# Fitting a nanobody to an ACT domain-containing protein

The site on this target, an ACT domain-containing protein from Eubacteriales, poses a problem of mixed chemistry. Its strands place serine hydroxyls beside aromatic, aliphatic and charged side chains, and a helix offers leucine among glutamates. A binder has to cover the greasy parts while finding partners for the polar groups it takes away from water.

Target sequence: MAVKQISVFVENQVGKLAEIADYLNEAGVNIRAFAISDTTDFGILRMIVNDPEKAEEVLLENHISVSIIDVMVVSIPDEQGNFAKIMRALADAGQNIEYAYAFLTPEAGFATVIVRVDDPQKGTDALKTAGIRVLEQGEII

Starting nanobody, a 114-residue VHH: QVQLVESGGGLVQVGGSLRLSCVVSGSLTKNDLIGWYRQAPGKRREMVADIFFNGYAEYAGSVKGRFTISRDNAKKTSYLQMNNVKPEDTGVYYCRLNSKKSYWGQGTQVTVSS

Folding the sequences together gives this model.
């Protein structure tokens, strides 16, 4: 099952990100990765969590709407050239990469990145053919 | 009491266009997200597009570049403009309002024919 990314619209207000983090922590939801796209007027907080359904539930109860989309989570040995290998394999499969970011605490010796592509299933097939590990939602703890 | 009413579904030829509408009865707040989902027979309901109150939109990769979600907050209406439709776009399209909980419309059928 493809990994779910949670996107949250965040107005530029002091304490808003801390508030979101508190809600998730109190619900027992672990944030494994995040990225912030910020502008003068608003930000988009993107997160990978261990329990996307619980995260959506608790945020909605607190009047915070979220969007959920499929992304790829790619794990590869943290060695020279391996990031380029991922990028080349996706490009050769015709996948446009909209954005990417990293896990906060990857497995020791590994780099783990989140990649947003046009077709996550096609991207997954291409990386698996190249011997590159792609995580499923149940592996996000 | 919140109700969502979808309209605009129907038969469309491959490569054609169709515009869906969703009217929300009840109050909208700046924290409310409107989304479009679809379900083909025998498949799970899948996200198509979401739009936040300020107009920021997210799309499923399969429709990005072909579909455009918009909303008119004064009319409490969301639109899904479907361009260059493909057979795999066939299904029932549901409007979703995420407020304090999820509210769903009854759906409108879109059928793409060759």
């Amino acid at each position: 099952m493809a990994v779910k990314q949670i996107s949250v619209f965040v107005e530029n207000q002091v304490g808003k990100l801390a508030e979101i983090a508190d809600y998730l922590n109190e619900a027992g939801v672990n944030i494994r990765a995040f990225a912030i796209s910020d502008t003068t007027d608003f930000g988009i907080l993107r997160m990978i969590v261990n329990d996307p359904e619980k995260a959506e539930e608790v945020l909605l109860e607190n009047h915070i709407s979220v969007s959920i989309i499929d992304v790829m989570v790619v794990s590869i040995p943290d060695e020279q050239g391996n990031f380029a290998k991922i990028m080349r394999a996706l490009a050769d499969a015709g996948q446009n990469i909209e954005y990417a970011y990293a896990f906060l605490t990857p497995e020791a010796g590994f780099a783990t990145v989140i990649v947003r592509v046009d077709d996550p299933q096609k991207g997954t097939d291409a990386l698996k053919t190249a011997g590159i590990r792609v995580l499923e939602q149940g592996e996000i703890i | 009491q919140v109700q969502l009413v979808e309209s605009g579904g129907g038969l469309v030829q491959v490569g054609g266009s169709l515009r869906l509408s969703c009217v929300v009865s009840g109050s909208l707040t700046k924290n409310d997200l409107i989304g479009w989902y679809r379900q083909a027979p025998g498949k799970r309901r899948e996200m198509v597009a979401d739009i936040f109150f300020n107009g920021y939109a997210e799309y499923a990769g399969s429709v990005k570049g072909r579909f455009t979600i918009s909303r008119d907050n004064a009319k409490k209406t969301s639109y899904l403009q479907m361009n260059n439709v493909k057979p795999e776009d066939t299904g029932v399209y549901y409007c979703r309002l995420n407020s304090k909980k999820s509210y769903w419309g009854q759906g409108t059928q879109v059928t793409v024919s060759s």

All structures here are computed, and every verdict on binding is a prediction drawn from a modelled interface, not a measurement. Numbering runs sequentially along each chain and follows no antibody scheme.

In the starting complex, the binder's CDR2 lies across the strands. F52 rests on target F9 and S67, while D50 and E58 hydrogen-bond to target S67 and S7, respectively. Y56 covers target F42 and I44 and bonds to target R46. From CDR1, N31 makes a backbone hydrogen bond to target S65, and from CDR3, R96 and N98 engage target E56 on the helix. Each trial alters the baseline, meaning the best design so far.

## Trial 1: L33V, S99R and K100G

On this target, L33V, S99R and K100G are a predicted wash, so the starting design remains the baseline. Shortening binder residue 33 shifts its packing from target S67 to S65. R99 finds no steady partner, and G100 gives up the lysine's contact with target H63. Binder F52 gains packing on target S65 and V66, which may offset N98 losing its backbone bond to S65.

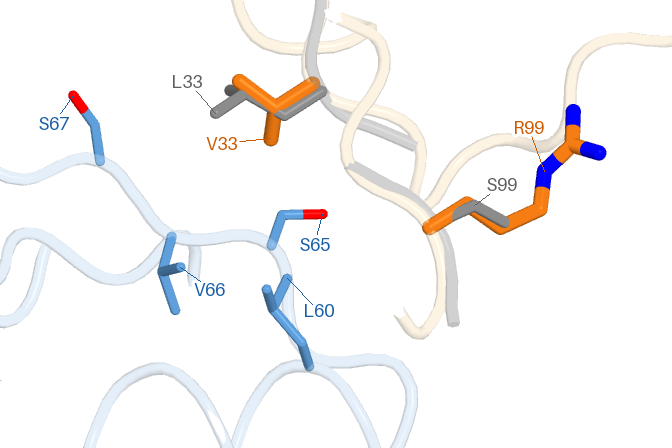
L33V and S99R near target L60, S65, V66 and S67, with old side chains gray, new ones orange and target residues blue. These views use one predicted model apiece and draw its polar contacts as dashes; some don't hold up in repeat predictions, and the text doesn't count them.

## Trial 2: D50K, N98M and K100H

If the binder acquires D50K, N98M and K100H, the complex is expected to be far less stable. The variant cannot be placed reliably, so only the old contacts offer clues. D50K reverses the charge on a hydrogen-bond partner of target S67, and N98M removes an amide that bonds to target E56. Either could be costly.

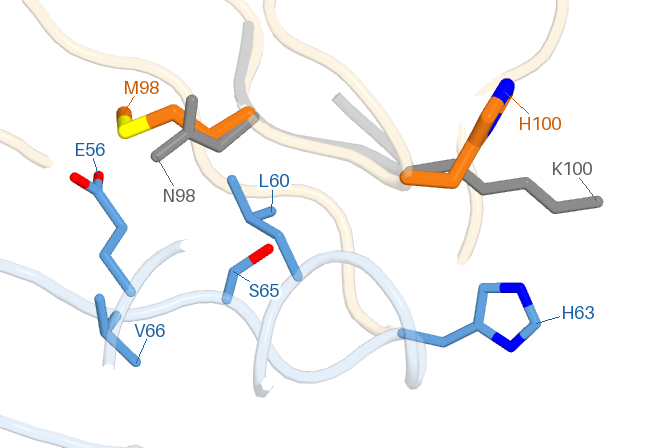
K100H and N98M, overlaid on the earlier design's pose, with target E56, L60, H63, S65 and V66.

## Trial 3: T29E, L33A and S99L

For T29E, L33A and S99L, the prediction is worse binding. Binder E29 adds a hydrogen bond to target H63, and L99 only grazes target L60. A33 makes a backbone bond to target S65 but loses the leucine's packing on S67. Alanine may be too small here for the added hydrogen bonds to compensate.

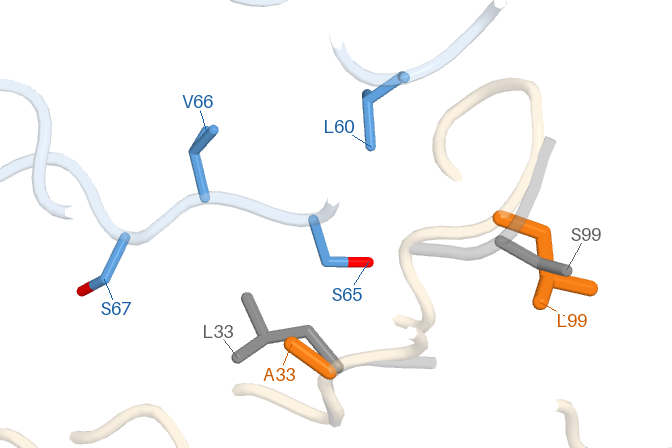
L33A and S99L beside target L60, S65, V66 and S67.

## Trial 4: L33Y, Y59R and K100P

L33Y, Y59R and K100P greatly loosen the binder's predicted grip. Y33 spreads over target S65, V66 and S67, but binder D50 and F52 stop packing on S67, and E58 loses its bond to target S7. The large ring plausibly displaces its neighbours. R59 keeps the backbone bond to target R116, while P100 merely brushes target H63, where lysine packed.

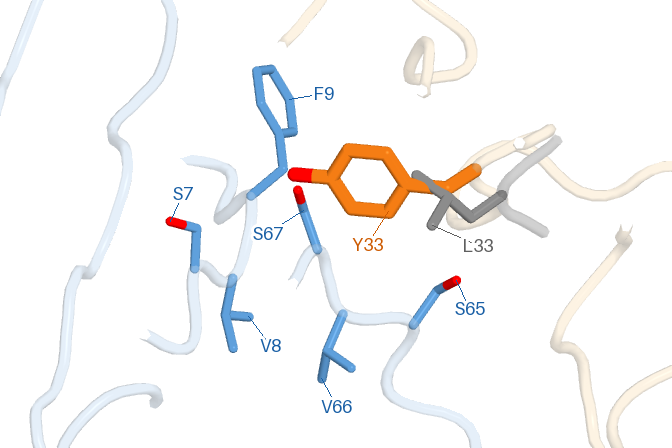
L33Y with target S7, V8, F9, S65, V66 and S67.

## Trial 5: F52L and Y56E

Modelled binding after F52L and Y56E falls far below the baseline. No dependable pose emerges, but the changes remove two binder rings that cover target F9, F42 and I44. Although glutamate could in principle pair with target R46, it is probably a poor replacement over that nonpolar surface.

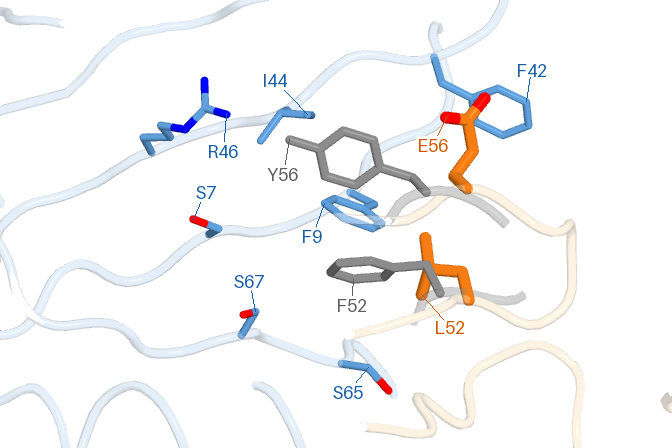
Y56E and F52L with target S7, F9, F42, I44, R46, S65 and S67.

## Trial 6: E58N and N98Y

E58N and N98Y are predicted to be a severe impairment. The shorter N58 bonds to target S67 instead of S7. Y98 packs against target S65 but gives up the asparagine's hydrogen bonds to target E56 and S65 and its contact with L60. Framework M47 also leaves target I69, so the cost may be spread across the interface.

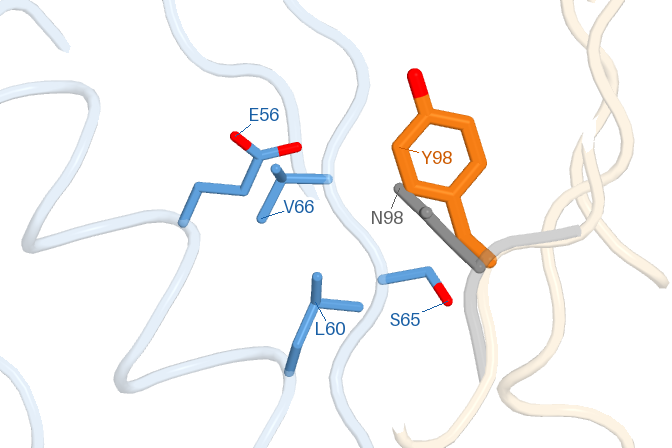
N98Y beside target E56, L60, S65 and V66.

## Trial 7: L33Q, Y56F and S99G

With L33Q, Y56F and S99G, the complex is expected to be much less stable. Binder F56 still covers target F42 and I44, but without a hydroxyl it loses the bond to R46. Q33 only skims target S65 to S67, and G99 stays marginal. Binder N98 and K100 also lose a bond to target S65 and packing on H63, respectively. The hydroxyl may matter, but this trial does not isolate it.

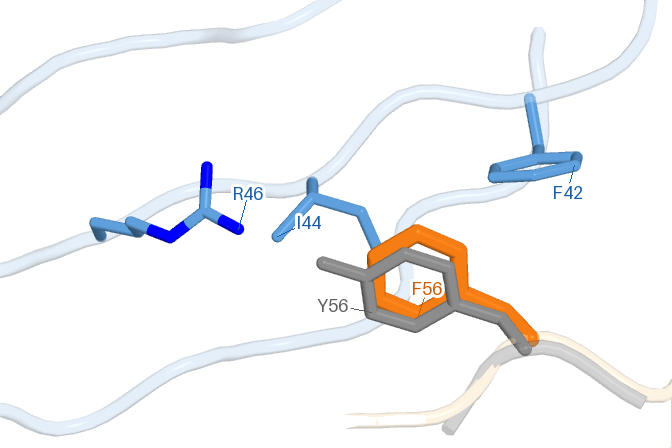
Y56F with target F42, I44 and R46.

## Trial 8: N54F and S99I

The computed call on N54F and S99I is no real difference, and neither is kept. Phenylalanine at binder position 54 lies against target F9 as asparagine does, and I99 hardly reaches target L60. Extra hydrophobic bulk seems to buy little when it finds no new partner.

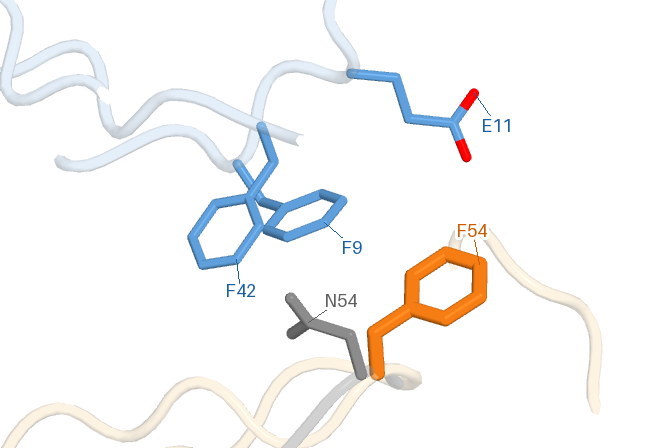
N54F near target F9, E11 and F42.

## Trial 9: D50L, F52R and K100Y

Altering the binder with D50L, F52R and K100Y leaves its predicted hold far looser. The pose is too uncertain to read new contacts from. Leucine cannot replace the aspartate's hydrogen bond to target S67, and arginine brings a charge where a ring meets target F9, so both are plausible culprits.

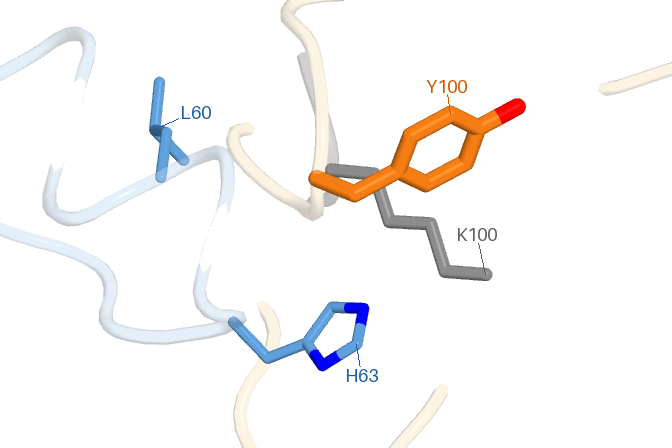
K100Y, superimposed on the earlier design's pose, with target L60 and H63.

## Trial 10: S99N and S102G

After S99N and S102G, modelled binding moves neither up nor down to speak of, and the starting design is still the baseline. Binder residue 99 remains at the fringe of target L60, and 102 has no steady contact either way. Nearby, R96 loses its salt bridge to target E56, N98 trades packing on target L60 for a bond to the V66 backbone, and K100 moves from target H63 to E61. These shifts may roughly cancel.

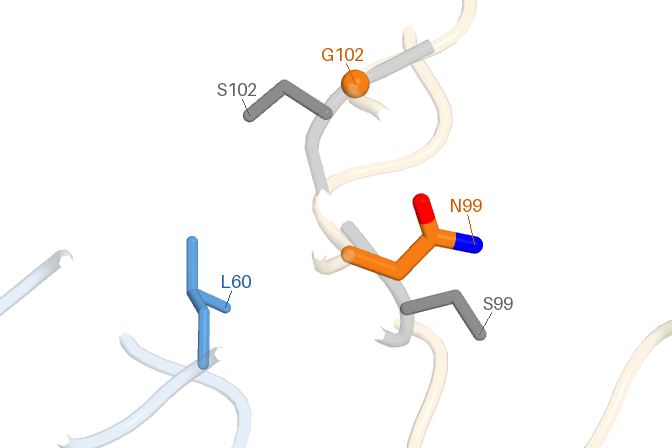
S99N and S102G with target L60.

## Trial 11: R96W and K101Y

R96W and K101Y amount to a predicted impairment. Tryptophan forfeits the arginine's salt bridge to target E56 and only brushes V66, while binder residue 101 stays unengaged. F52 gains target I44, but M47, D50 and Y56 lose packing on target I69, S67 and F42, respectively. Since the same bridge disappears harmlessly in trial 10, these wider losses may contribute.

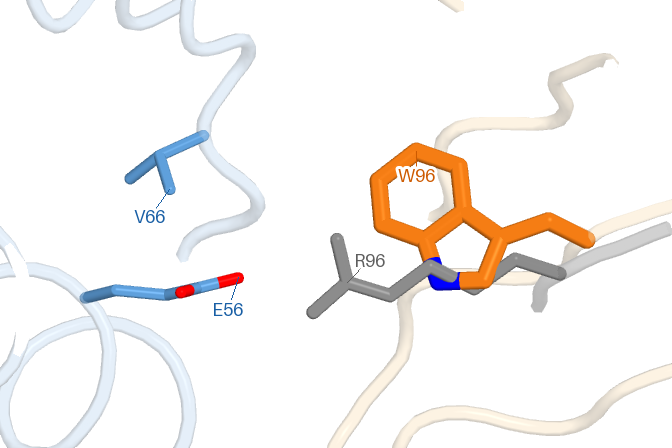
R96W beside target E56 and V66.

## Trial 12: N98R and K100G

Once the binder takes on N98R and K100G, the complex is predicted to be more stable, and this variant becomes the baseline. R98 drops the asparagine's bond to target E56, keeps the L60 packing and the backbone bond to S65, and adds a bond to the target's V66 backbone. Arginine may suit this spot because its long stem packs while its tip donates hydrogen bonds.

G100 gives up packing on target H63, but binder L33 gains target S65 and V66, and E58 gains a bond to target S67. K100G also appears in the neutral trial 1, which hints at the arginine as the source of the gain without proving it.

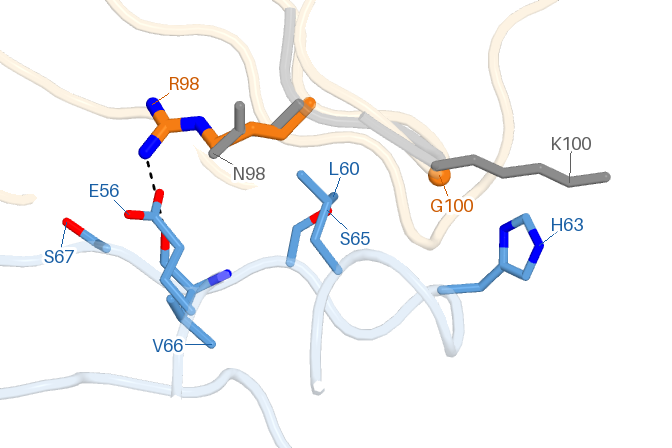
N98R and K100G with target E56, L60, H63, S65, V66 and S67.

## Trial 13: D50V and G100H

For D50V and G100H, the prediction is far worse binding than the new baseline. V50 loses both the hydrogen bond and the packing with target S67, whereas H100 is as peripheral as glycine. Binder N31 and L33 also lose contacts with target S65, and gains that include an R98 salt bridge to target E56 do not compensate. The missing aspartate looks the likelier cause.

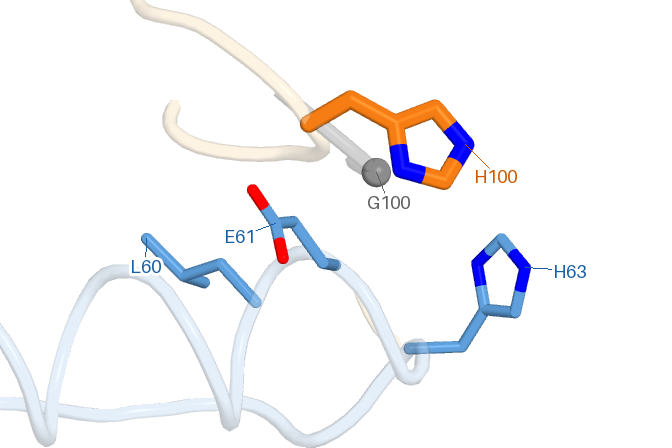
G100H near target L60, E61 and H63.

## Trial 14: K30R, D32H and F52H

K30R, D32H and F52H loosen the modelled grip. Despite keeping the charge, R30 loses the lysine's salt bridge to target E11, and H32, like aspartate, scarcely meets target S65. The smaller, more polar H52 holds target F9 but not S67. Binder N54 also leaves target F9, and E58 loses its bond to S67, suggesting a poorer seat for CDR2 even though Y56 now reaches F9.

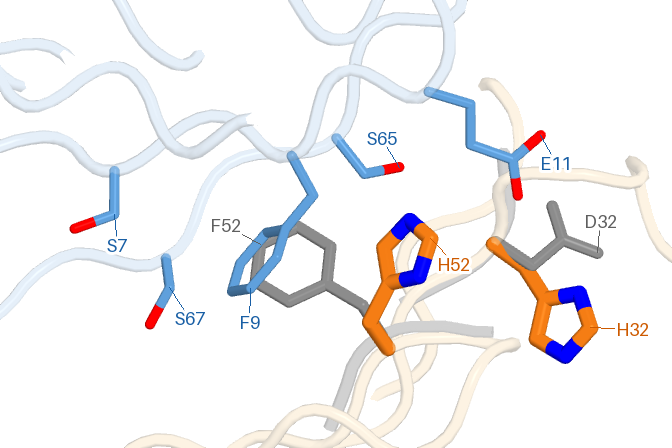
F52H and D32H with target S7, F9, E11, S65 and S67.

## Trial 15: L33V, F53Y and N54A

Modelled binding after L33V, F53Y and N54A moves upward, and all three changes join the baseline. V33 keeps target S65 but releases V66 and S67, A54 still meets target F9, and binder residue 53 has no steady contact before or after. F52 extends onto target S65 and V66, and N31 packs against target H63, although R98 loses its hydrogen bonds to target S65 and V66.

The smaller side chains may give F52 room to settle. However, the ring gains the same contacts in trial 1 without a net benefit, so valine alone cannot take the credit.

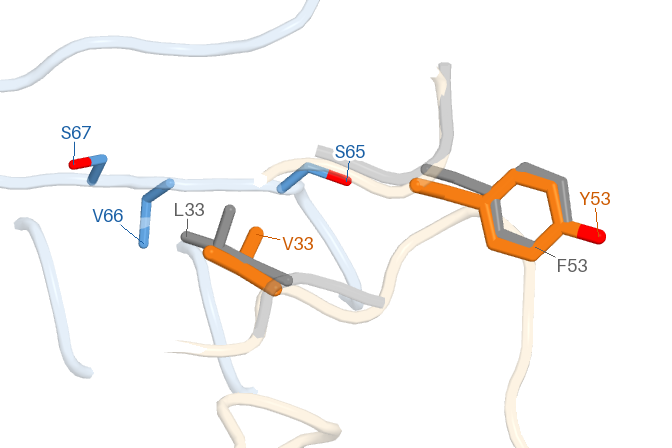
L33V and F53Y with target S65, V66 and S67.

## Trial 16: V33T, F52K and Y59H

V33T, F52K and Y59H bring a large predicted impairment. The variant has no trustworthy pose. Lysine replaces the binder ring that spans target F9, S65, V66 and S67, which seems the likeliest damage. Threonine also adds polarity where valine meets target S65, while position 59 bonds to target R116 through its backbone and may care less about its side chain.

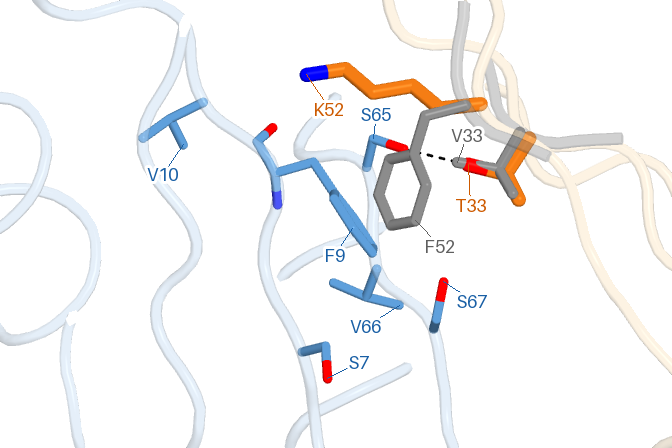
F52K and V33T with target S7, F9, V10, S65, V66 and S67.

## Trial 17: F52Y, R98M and K101L

Given F52Y, R98M and K101L, the complex is expected to be far less stable. Y52 keeps target F9 and bonds to the S7 backbone but leaves S65, V66 and S67, perhaps because accommodating the hydroxyl shifts the ring. M98 still packs against target L60 and V66 and gains a backbone bond to S65, yet it cannot form the salt bridge that the baseline's arginine makes with target E56. L101 finds no steady partner.

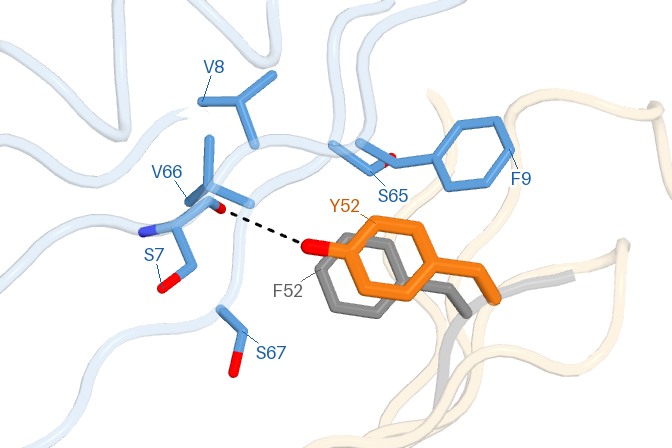
F52Y with target S7, V8, F9, S65, V66 and S67.

## The resulting design

The best design comes from trial 15. It carries L33V, F53Y, N54A, N98R and K100G, has a confidently modelled interface, and is predicted to bind far better than the start.

Final sequence: QVQLVESGGGLVQVGGSLRLSCVVSGSLTKNDVIGWYRQAPGKRREMVADIFYAGYAEYAGSVKGRFTISRDNAKKTSYLQMNNVKPEDTGVYYCRLRSGKSYWGQGTQVTVSS

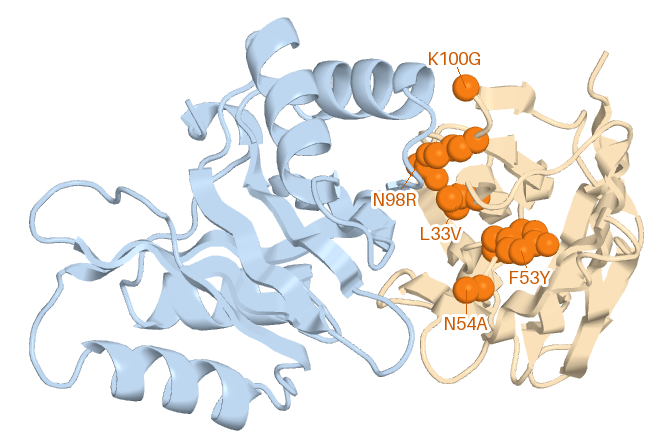
The whole final complex, with the target pale blue, the binder pale orange and side chains that differ from the start as orange spheres.

## What this target wants

Because every trial combines changes, preferences at single positions are inferences. The predictions favor a CDR2 that pairs aromatic cover with hydrogen bonding: phenylalanine at 52 across target F9 and S65 to S67, tyrosine at 56 for target F42, I44 and R46, and the carboxylates D50 and E58 for target S67 and S7. Beside these, they favor a modest aliphatic residue at 33, valine or leucine, while alanine suffices at 54.

Toward the helix, they favor arginines at binder positions 96 and 98, both paired with target E56 in the final model. Backbone bonds from N31 and Y59 to target S65 and R116 complete the interface, along with framework M47 on target I69 and K64 paired with target E98. Binder position 99 tolerates varied side chains, and glycine is enough at 100.

The predictions disfavor designs that replace D50, F52, Y56 or E58, even with close relatives, that put alanine or a bulky or polar residue at 33, or that use aromatic or nonpolar side chains at 96 or 98.